Scientist: The target is a DUF4240 domain-containing protein from Pseudonocardiaceae, possibly a single domain of it.

Target sequence: MPVESLDWLRADPERWAHVDYVRGVDDDGVPGDVNRSTRELVLGMLARDHLPDDAELVRYLLRQEIAAHEASWGYGDSLGAAALLLVDCGAVEDVWLVWQAKNANVDTFIGIDRELLFGAGVAETLEFVRASDHRDRDELLEYVNDGVPTEEDIRALLGWLREYHRF

Starting minibinder: MIVSLKELLEEPEFRELRYLYKKKPVDPNIRVRIKEDDDRLRAEFDGDQIVIEGDKNYFSDPFRALAKLIARAVLYYAQLKELRR

Here is the predicted structure of the unmutated complex.
């Protein structure tokens, strides 16, 4: 059953399997990711009309994009859109999922801007990461040691990304 | 213009490159030719077998676009050199 609407997905998490990364040929005939076009459609709908309760759906979509990018090269607009949606949800704990997205392949590492790690606030994110027992804690702190963005840097980048992704 | 990796590692905007270089160093004397054409940025390596292109409009500003293009190009070049070992 194709995805009918956001409300159809919101109603039942078992329906989220329709957006799973699955190897094969997608709806556009592109090999490698059967549901790529479906995820793009859903991410586009969320960009225009996401709700606070959509955070778990956004996390699910981002995990699917991460899996797709771990299996490939490149940095697709859908991964960026999913990461930005999750940053808009504002939970500081999601810094780790954004970090995972950034590390999915070499192109995503370069493509996902460091400002996205700080979407919940610079001080808030650093405090959370420093207190964390996450296995990547020290590596993330080492990465940002070359310069922490200002709040203005973050606002400017997020503004540009929202326009780019048609939020 | 033509720049070396060594010169790029000194630029403030090349943070990703510095971080990745620290993790997996490559020859810092690699030279990169940078070209700009319409809405495109292009990085060509000395010896010209690897060309990486990017859309300038994909990035928030031209210098960030250049920094990302160069970092991507250097990493791709390094991966190819490892495979040929």
């Amino acid at each position: 059953m194709p995805v009918e609407s956001l409300d159809w997905l919101r109603a039942d998490p078992e329906r989220w399997a329709h957006v799973d990364y699955v190897r094969g040929v997608d709806d556009d005939g592109v090999p490698g990711d059967v549901n790529r076009s479906t995820r793009e459609l859903v991410l586009g709908m969320l960009a225009r009309d996401h709700l606070p309760d959509d955070a778990e759906l956004v996390r699910y979509l981002l995990r699917q994009e991460i899996a797709a990018h771990e299996a490939s090269w490149g940095y697709g607009d859908s991964l960026g859109a999913a990461a930005l949606l999750l940053v808009d949800c504002g939970a500081v704990e999601d810094v780790w999922l954004v970090w995972q997205a950034k590390n999915a392949n070499v192109d995503t590492f370069i493509g996902i801007d460091r400002e996205l790690l700080f979407g919940a606030g610079v001080a808030e994110t650093l405090e959370f990461v420093r207190a964390s027992d996450h296995r990547d804690r020290d590596e993330l702190l080492e990465y940002v040691n070359d310069g922490v963005p200002t709040e203005e840097d973050i606002r400017a980048l997020l503004g540009w990304l929202r326009e780019y992704h048609r939020f | 213009m033509i720049v070396s990796l060594k010169e790029l590692l000194e630029e403030p905007e090349f943070r990703e490159l510095r971080y990745l270089y620290k993790k997996k160093p490559v020859d810092p004397n690699i030279r990169v030719r940078i070209k700009e054409d319409d809405d495109r940025l292009r990085a060509e390596f000395d010896g010209d077998q690897i060309v990486i292109e990017g859309d300038k409009n994909y990035f928030s500003d031209p210098f960030r676009a250049l920094a990302k293009l160069i970092a991507r190009a250097v990493l791709y070049y390094a991966q190819l050199k490892e495979l040929r070992r």

All structures and binding effects here are computed estimates, untested by experiment.

How would you classify p.Leu20Gln + p.Lys68Arg in the binder: enhancing, neutral or detrimental?

Colleague: Strongly detrimental, by prediction. In the template, the best design so far, Leu20 in helix 2 rests against target Phe109. Lys68 in helix 3 touches target Ile110, hydrogen-bonds to the Gly111 backbone and pairs with Asp113. The variant has no reliable pose, and either substitution could be responsible.

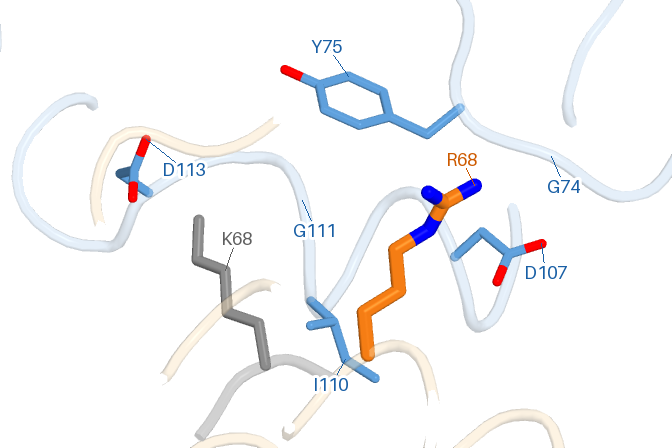
Close-up of p.Lys68Arg with target Ile110, Gly111 and Asp113, showing the old side chain in gray, the new in orange and target residues in blue. In every panel, a dashed line is a polar contact in that particular model; the text goes by what most predictions agree on, which may be fewer bonds.

Scientist: Would the binder hold on more firmly with p.Glu16Gln?

Colleague: No, less firmly, the model suggests. Glu16 in helix 2 forms a salt bridge with target Lys102, lies against Phe109 and hydrogen-bonds to Tyr143. Glutamine is similar in shape but neutral, so the charge probably matters, though the variant's placement is uncertain.

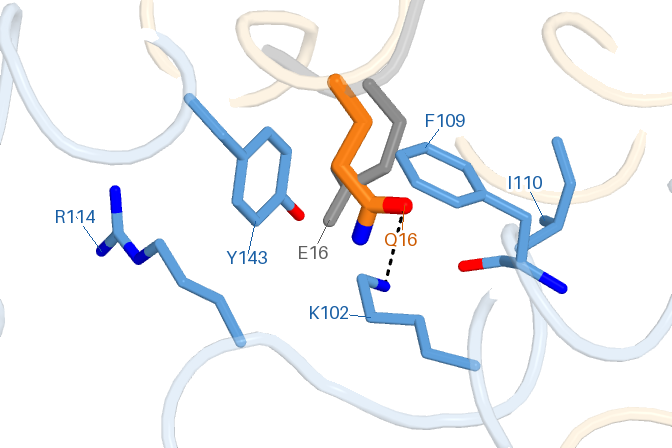
p.Glu16Gln with target Lys102, Phe109 and Tyr143.

Scientist: I need a binder at least as good as the template. Does p.Lys23His + p.Asn57Trp clear that bar?

Colleague: No, it is predicted to fall short. Lys23 in helix 2 pairs with target Glu142, while loop residue Asn57 grazes target Trp160. Histidine's weaker charge or tryptophan's bulk could hurt, but there is no dependable pose to inspect.

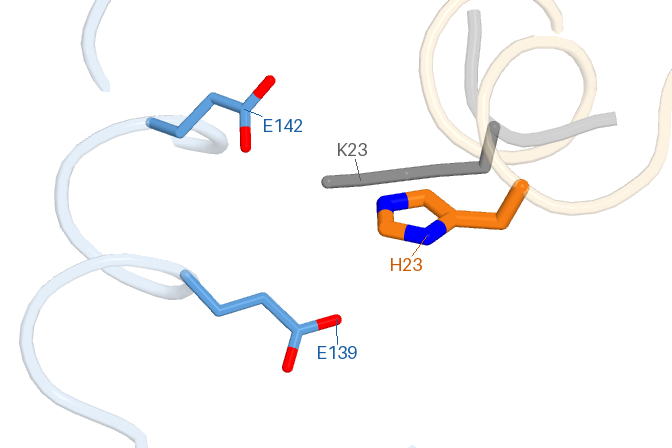
p.Lys23His with target Glu139 and Glu142.

Scientist: Does p.Tyr19His give better affinity?

Colleague: Yes, better predicted affinity, and this becomes the template. Like tyrosine, the smaller ring in helix 2 contacts target Phe109 and Tyr143 and hydrogen-bonds to Glu139. Binder Glu16 gains contact with target Ile110, while helix 3 loses some packing. These contacts don't clearly explain the gain.

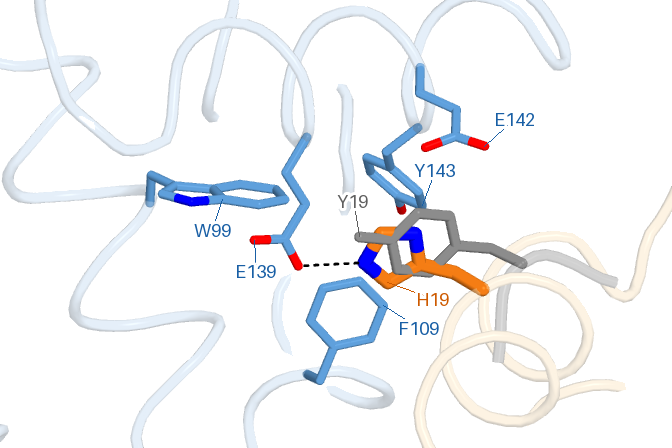
p.Tyr19His with target Phe109, Glu139 and Tyr143.

Scientist: How would you classify p.Arg64Asn?

Colleague: Detrimental to predicted binding. Arg64 reaches from a binder loop to form salt bridges with target Asp113 and Glu115. Short, neutral asparagine makes no lasting contact, and binder Lys68 loses its hydrogen bond to target Gly111.

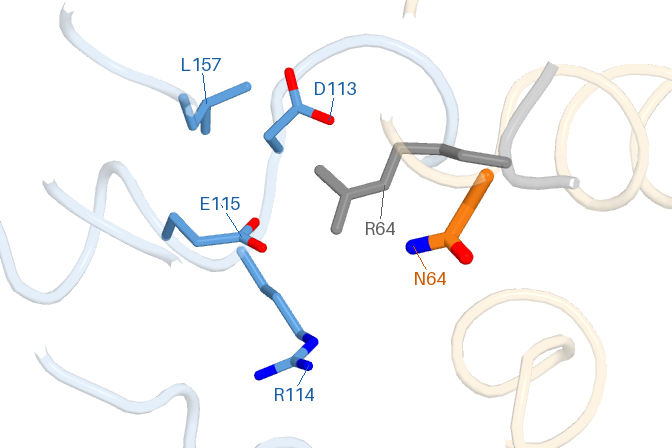
p.Arg64Asn with target Asp113, Arg114 and Glu115.

Scientist: Would p.Arg15Val + p.Arg18Lys make the grip firmer?

Colleague: No, the expected grip is weaker. In helix 2, Arg15 lies against target Arg114 and hydrogen-bonds to the Asp146 backbone, while Arg18 pairs with that aspartate's side chain. Val15 only brushes the target, and Lys18 loses the salt bridge despite staying positive. Their effects can't be separated.

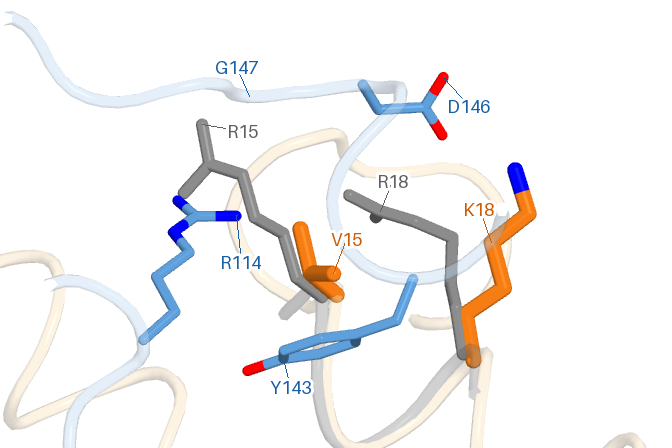
p.Arg15Val + p.Arg18Lys with target Arg114, Tyr143 and Asp146.

Scientist: Does p.Arg15Glu at least match the template?

Colleague: No, it falls far short in the prediction. Reversing the charge beside target Arg114 looks attractive, but glutamate touches Arg114 and Tyr143 without forming a salt bridge, and the Asp146 contacts disappear. Arginine's reach toward Asp146 may outweigh the repulsion from Arg114.

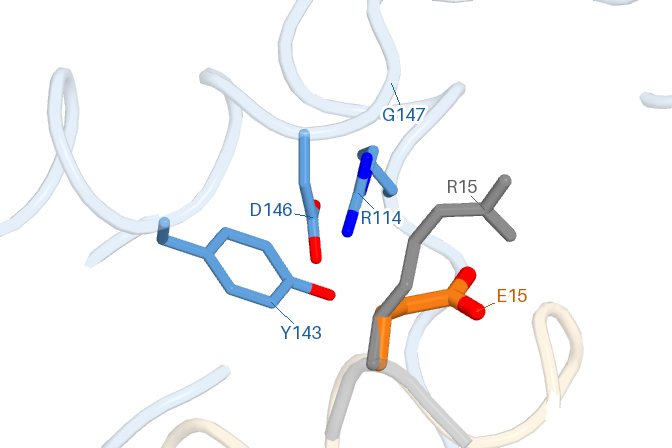
p.Arg15Glu with target Arg114, Tyr143 and Asp146.

Scientist: Does p.Arg64His improve affinity?

Colleague: No, computed affinity is poorer. Histidine, like asparagine, loses the salt bridges to target Asp113 and Glu115, and binder Lys68 again lets go of target Gly111. This acidic patch seems to need a long, reliably positive side chain.

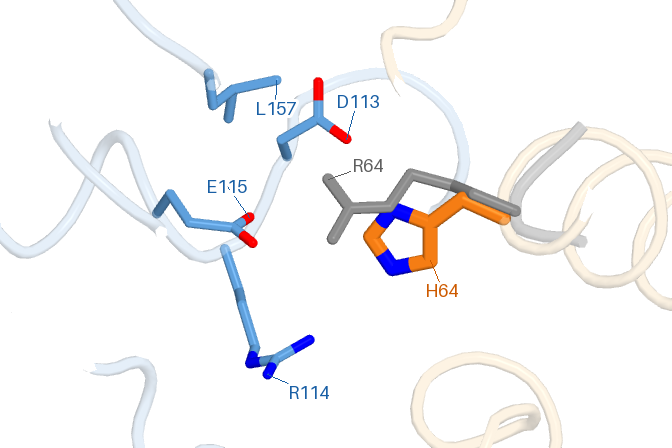
p.Arg64His with target Asp113, Arg114 and Glu115.

Scientist: Is p.Glu16Asp + p.Arg72Met enhancing, neutral or detrimental?

Colleague: Enhancing, by prediction, so both carry forward. Asp16 keeps the hydrogen bond to target Tyr143 and restores the Lys102 salt bridge, which Glu16 lacks in the His19 design. In helix 3, Met72 gives up arginine's salt bridge to target Asp107 but still touches it, and adds hydrophobic contact with Ile110. Neither can take sole credit.

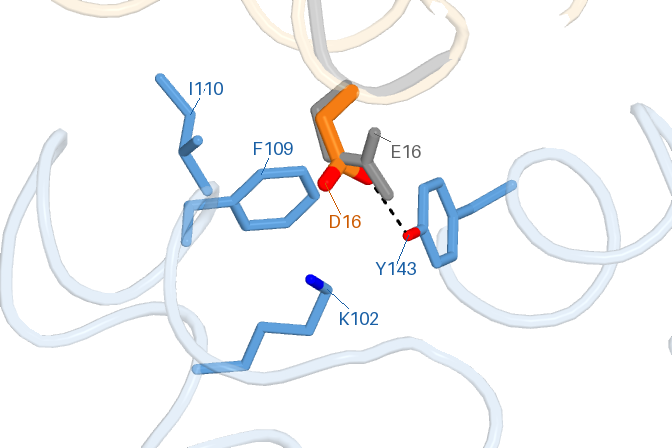
p.Glu16Asp with target Lys102, Phe109 and Tyr143.

Scientist: Would the binder hold more firmly with p.Ala71Val?

Colleague: No, much less firmly, as modeled. Ala71 in helix 3 just grazes target Ile110. Valine presses against it, but binder Asp16 and Leu20 lose their own contact with Ile110. The added bulk may displace helix 2.

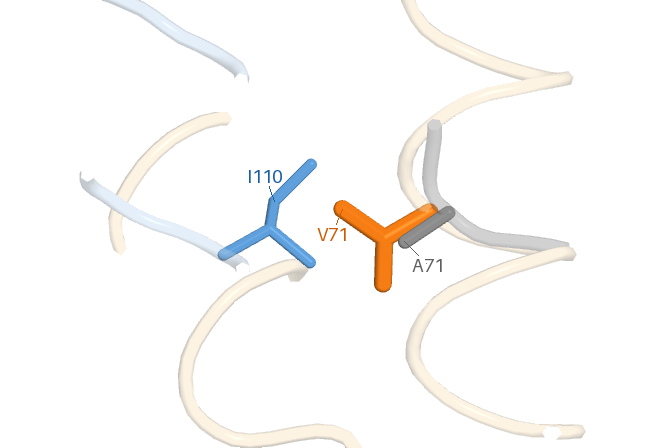
p.Ala71Val with target Ile110.

Scientist: Does p.Asp61Phe + p.Ala71Met meet the template's standard?

Colleague: No, it is expected to fall short. Loop residue Asp61 has no stable partner, whereas Phe61 lies against target Trp160. Met71 reaches target Ile110, as does binder Leu75, but Leu20 loses that contact, as with Val71. New hydrophobic contacts don't guarantee a better fit.

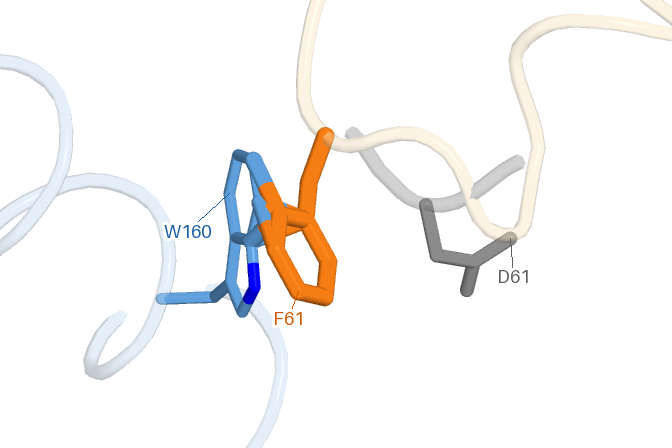
p.Asp61Phe with target Trp160, the old binder overlaid on the new pose.

Scientist: Does p.Asp16His + p.Lys22Arg give better affinity?

Colleague: No, far poorer predicted affinity. His16 removes the negative charge facing target Lys102, while Arg22 preserves the positive charge that pairs helix 2 with target Glu142. The glutamine result makes position 16 the likelier cause, but this pair has no trustworthy pose.

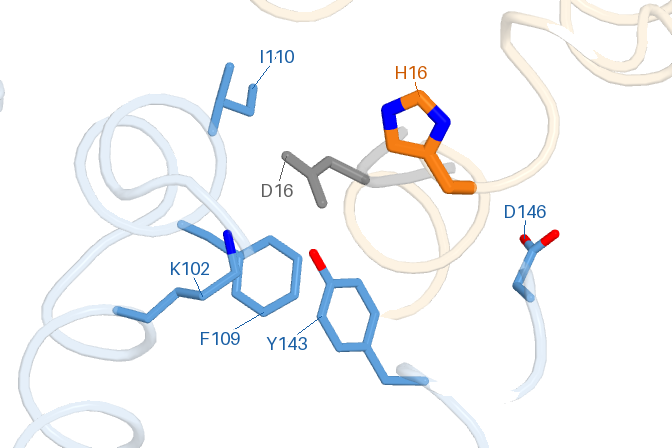
p.Asp16His with target Lys102, Phe109 and Tyr143, overlaid on the template's pose.

Scientist: How would you classify p.Lys56Leu?

Colleague: Detrimental, according to the model. Neither side chain at this loop position keeps contact with the target. Binder Met72 loses touch with target Asp107, but the contacts offer little explanation.

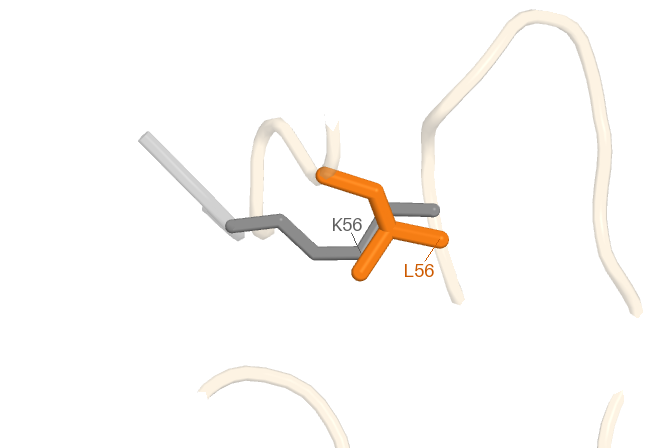
p.Lys56Leu, the old binder overlaid on the new pose, with no target residue close enough to show.

Scientist: Would p.Arg18Tyr tighten the hold?

Colleague: No, the predicted hold is much weaker, and the pose is uncertain. Tyrosine cannot reproduce Arg18's salt bridge to target Asp146. Lys18 also misses it in the earlier design, so arginine's long reach and broad charged tip may both matter.

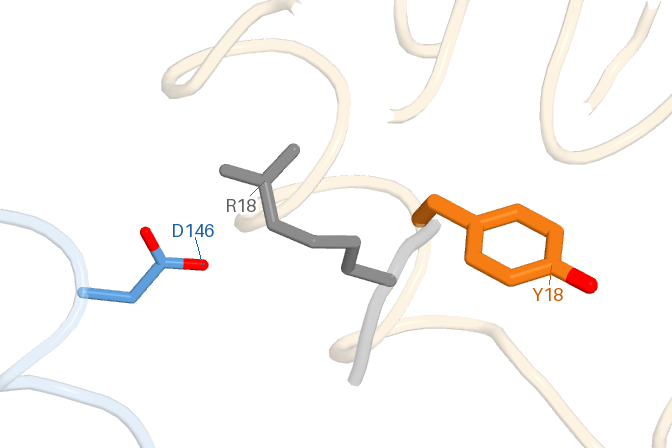
p.Arg18Tyr with target Asp146, overlaid on the template's pose.

Scientist: Is p.Asp61Phe alone at least as good as the template?

Colleague: No, it is predicted to fall far short, with no reliable pose. Asp61 has no steady target contact to lose, so the contacts don't explain this. Phenylalanine fares worse alone than with Met71, suggesting that the two substitutions interact.

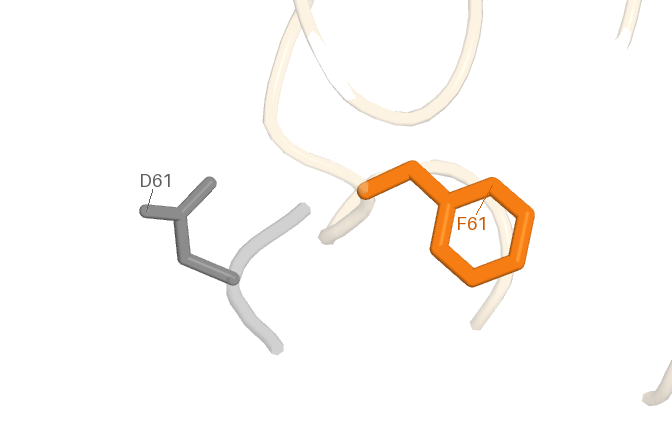
p.Asp61Phe overlaid on the template's pose, with no target residue close enough to show.

Scientist: Does p.Arg15Ser + p.Ser60Ala raise affinity?

Colleague: No, computed affinity is far poorer. Ser15 hydrogen-bonds to target Arg114 but loses arginine's bond to the Asp146 backbone. In the loop, Ala60 sits more closely against target Trp160 than serine does. The result fits a preference for Arg15, although Ala60 may contribute.

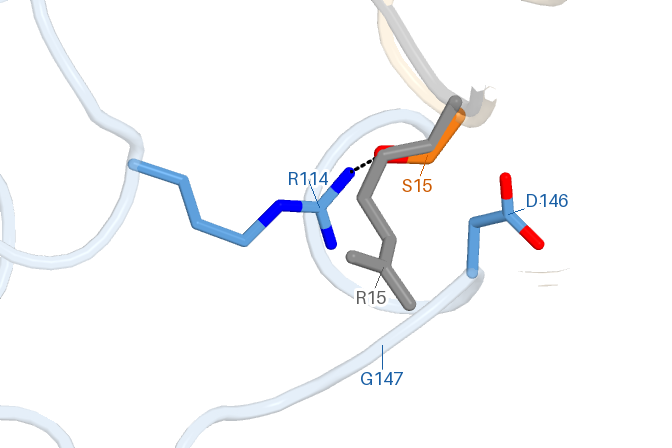
p.Arg15Ser with target Arg114 and Asp146.

Scientist: Where would you place p.Lys68Asn: enhancing, neutral or detrimental?

Colleague: Strongly detrimental, by prediction. Asparagine still touches target Ile110, but loses both the Gly111 hydrogen bond and the Asp113 salt bridge. Lysine's length and charged tip probably serve together. Charge alone may not suffice, given the earlier design with Arg68, though that also carries Gln20.

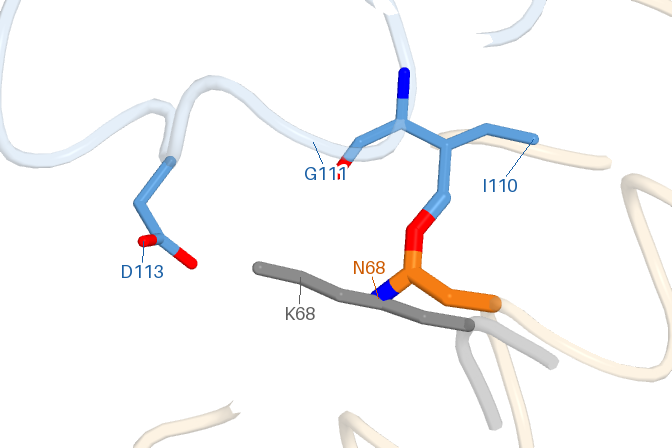
p.Lys68Asn with target Ile110, Gly111 and Asp113.

Scientist: Would the binder hold more firmly with p.His19Phe?

Colleague: Yes, more firmly, the model suggests, and it becomes the template. Phenylalanine gives up the hydrogen bond to target Glu139, keeps the packing against Phe109, Glu139 and Tyr143, and adds Trp99 and Glu142. Binder loop residues Tyr58 and Phe59 also gain contact with target Tyr75, although Arg15 loses its bond to the target backbone. Since both histidine and phenylalanine improve on tyrosine, this site may suit a ring without the projecting hydroxyl.

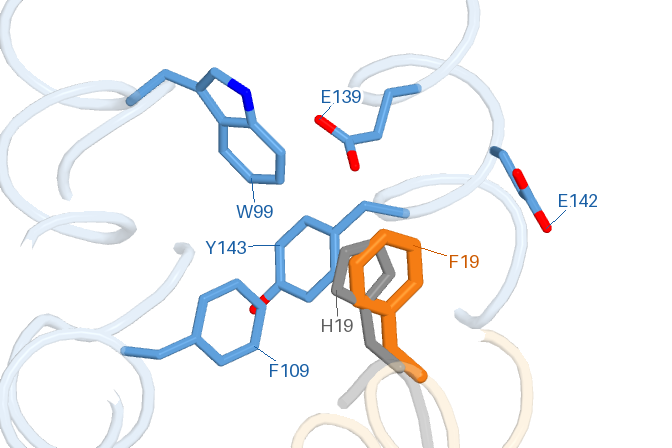
p.His19Phe with target Trp99, Phe109, Glu139 and Tyr143.

Scientist: Which design is best overall?

Colleague: That one, which carries p.Glu16Asp + p.Tyr19Phe + p.Arg72Met relative to the start. Its predicted binding is far better than the starting binder's, and its interface is modeled with confidence.

Final sequence: MIVSLKELLEEPEFRDLRFLYKKKPVDPNIRVRIKEDDDRLRAEFDGDQIVIEGDKNYFSDPFRALAKLIAMAVLYYAQLKELRR

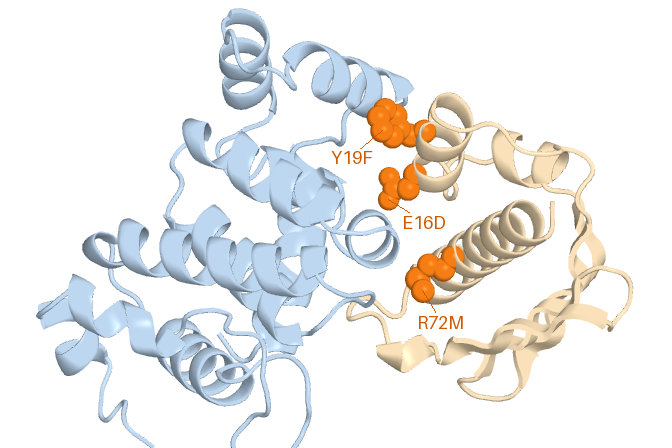
The final complex, with the target in pale blue, the binder in pale orange and the side chains that differ from the start as orange spheres.

Scientist: So what does this target want from a binder?

Colleague: The predictions favor a hydrophobic center bordered by well-placed charges. Binder Phe19 fits among target Trp99, Phe109 and Tyr143, with Leu20 also on Phe109. Binder Met72 and Leu75 cover target Ile110, and the loop from positions 58 to 63 lies along target Tyr75 and Trp160.

Around that center, they favor an acid at binder position 16 for target Lys102, arginines at 15 and 18 near Asp146, arginine at 64 for Asp113 and Glu115, and lysine at 68 for Gly111 and Asp113. They argue against neutralizing or reversing these charges, shortening those positive side chains, enlarging Ala71, or making binder loop positions 56 and 61 hydrophobic.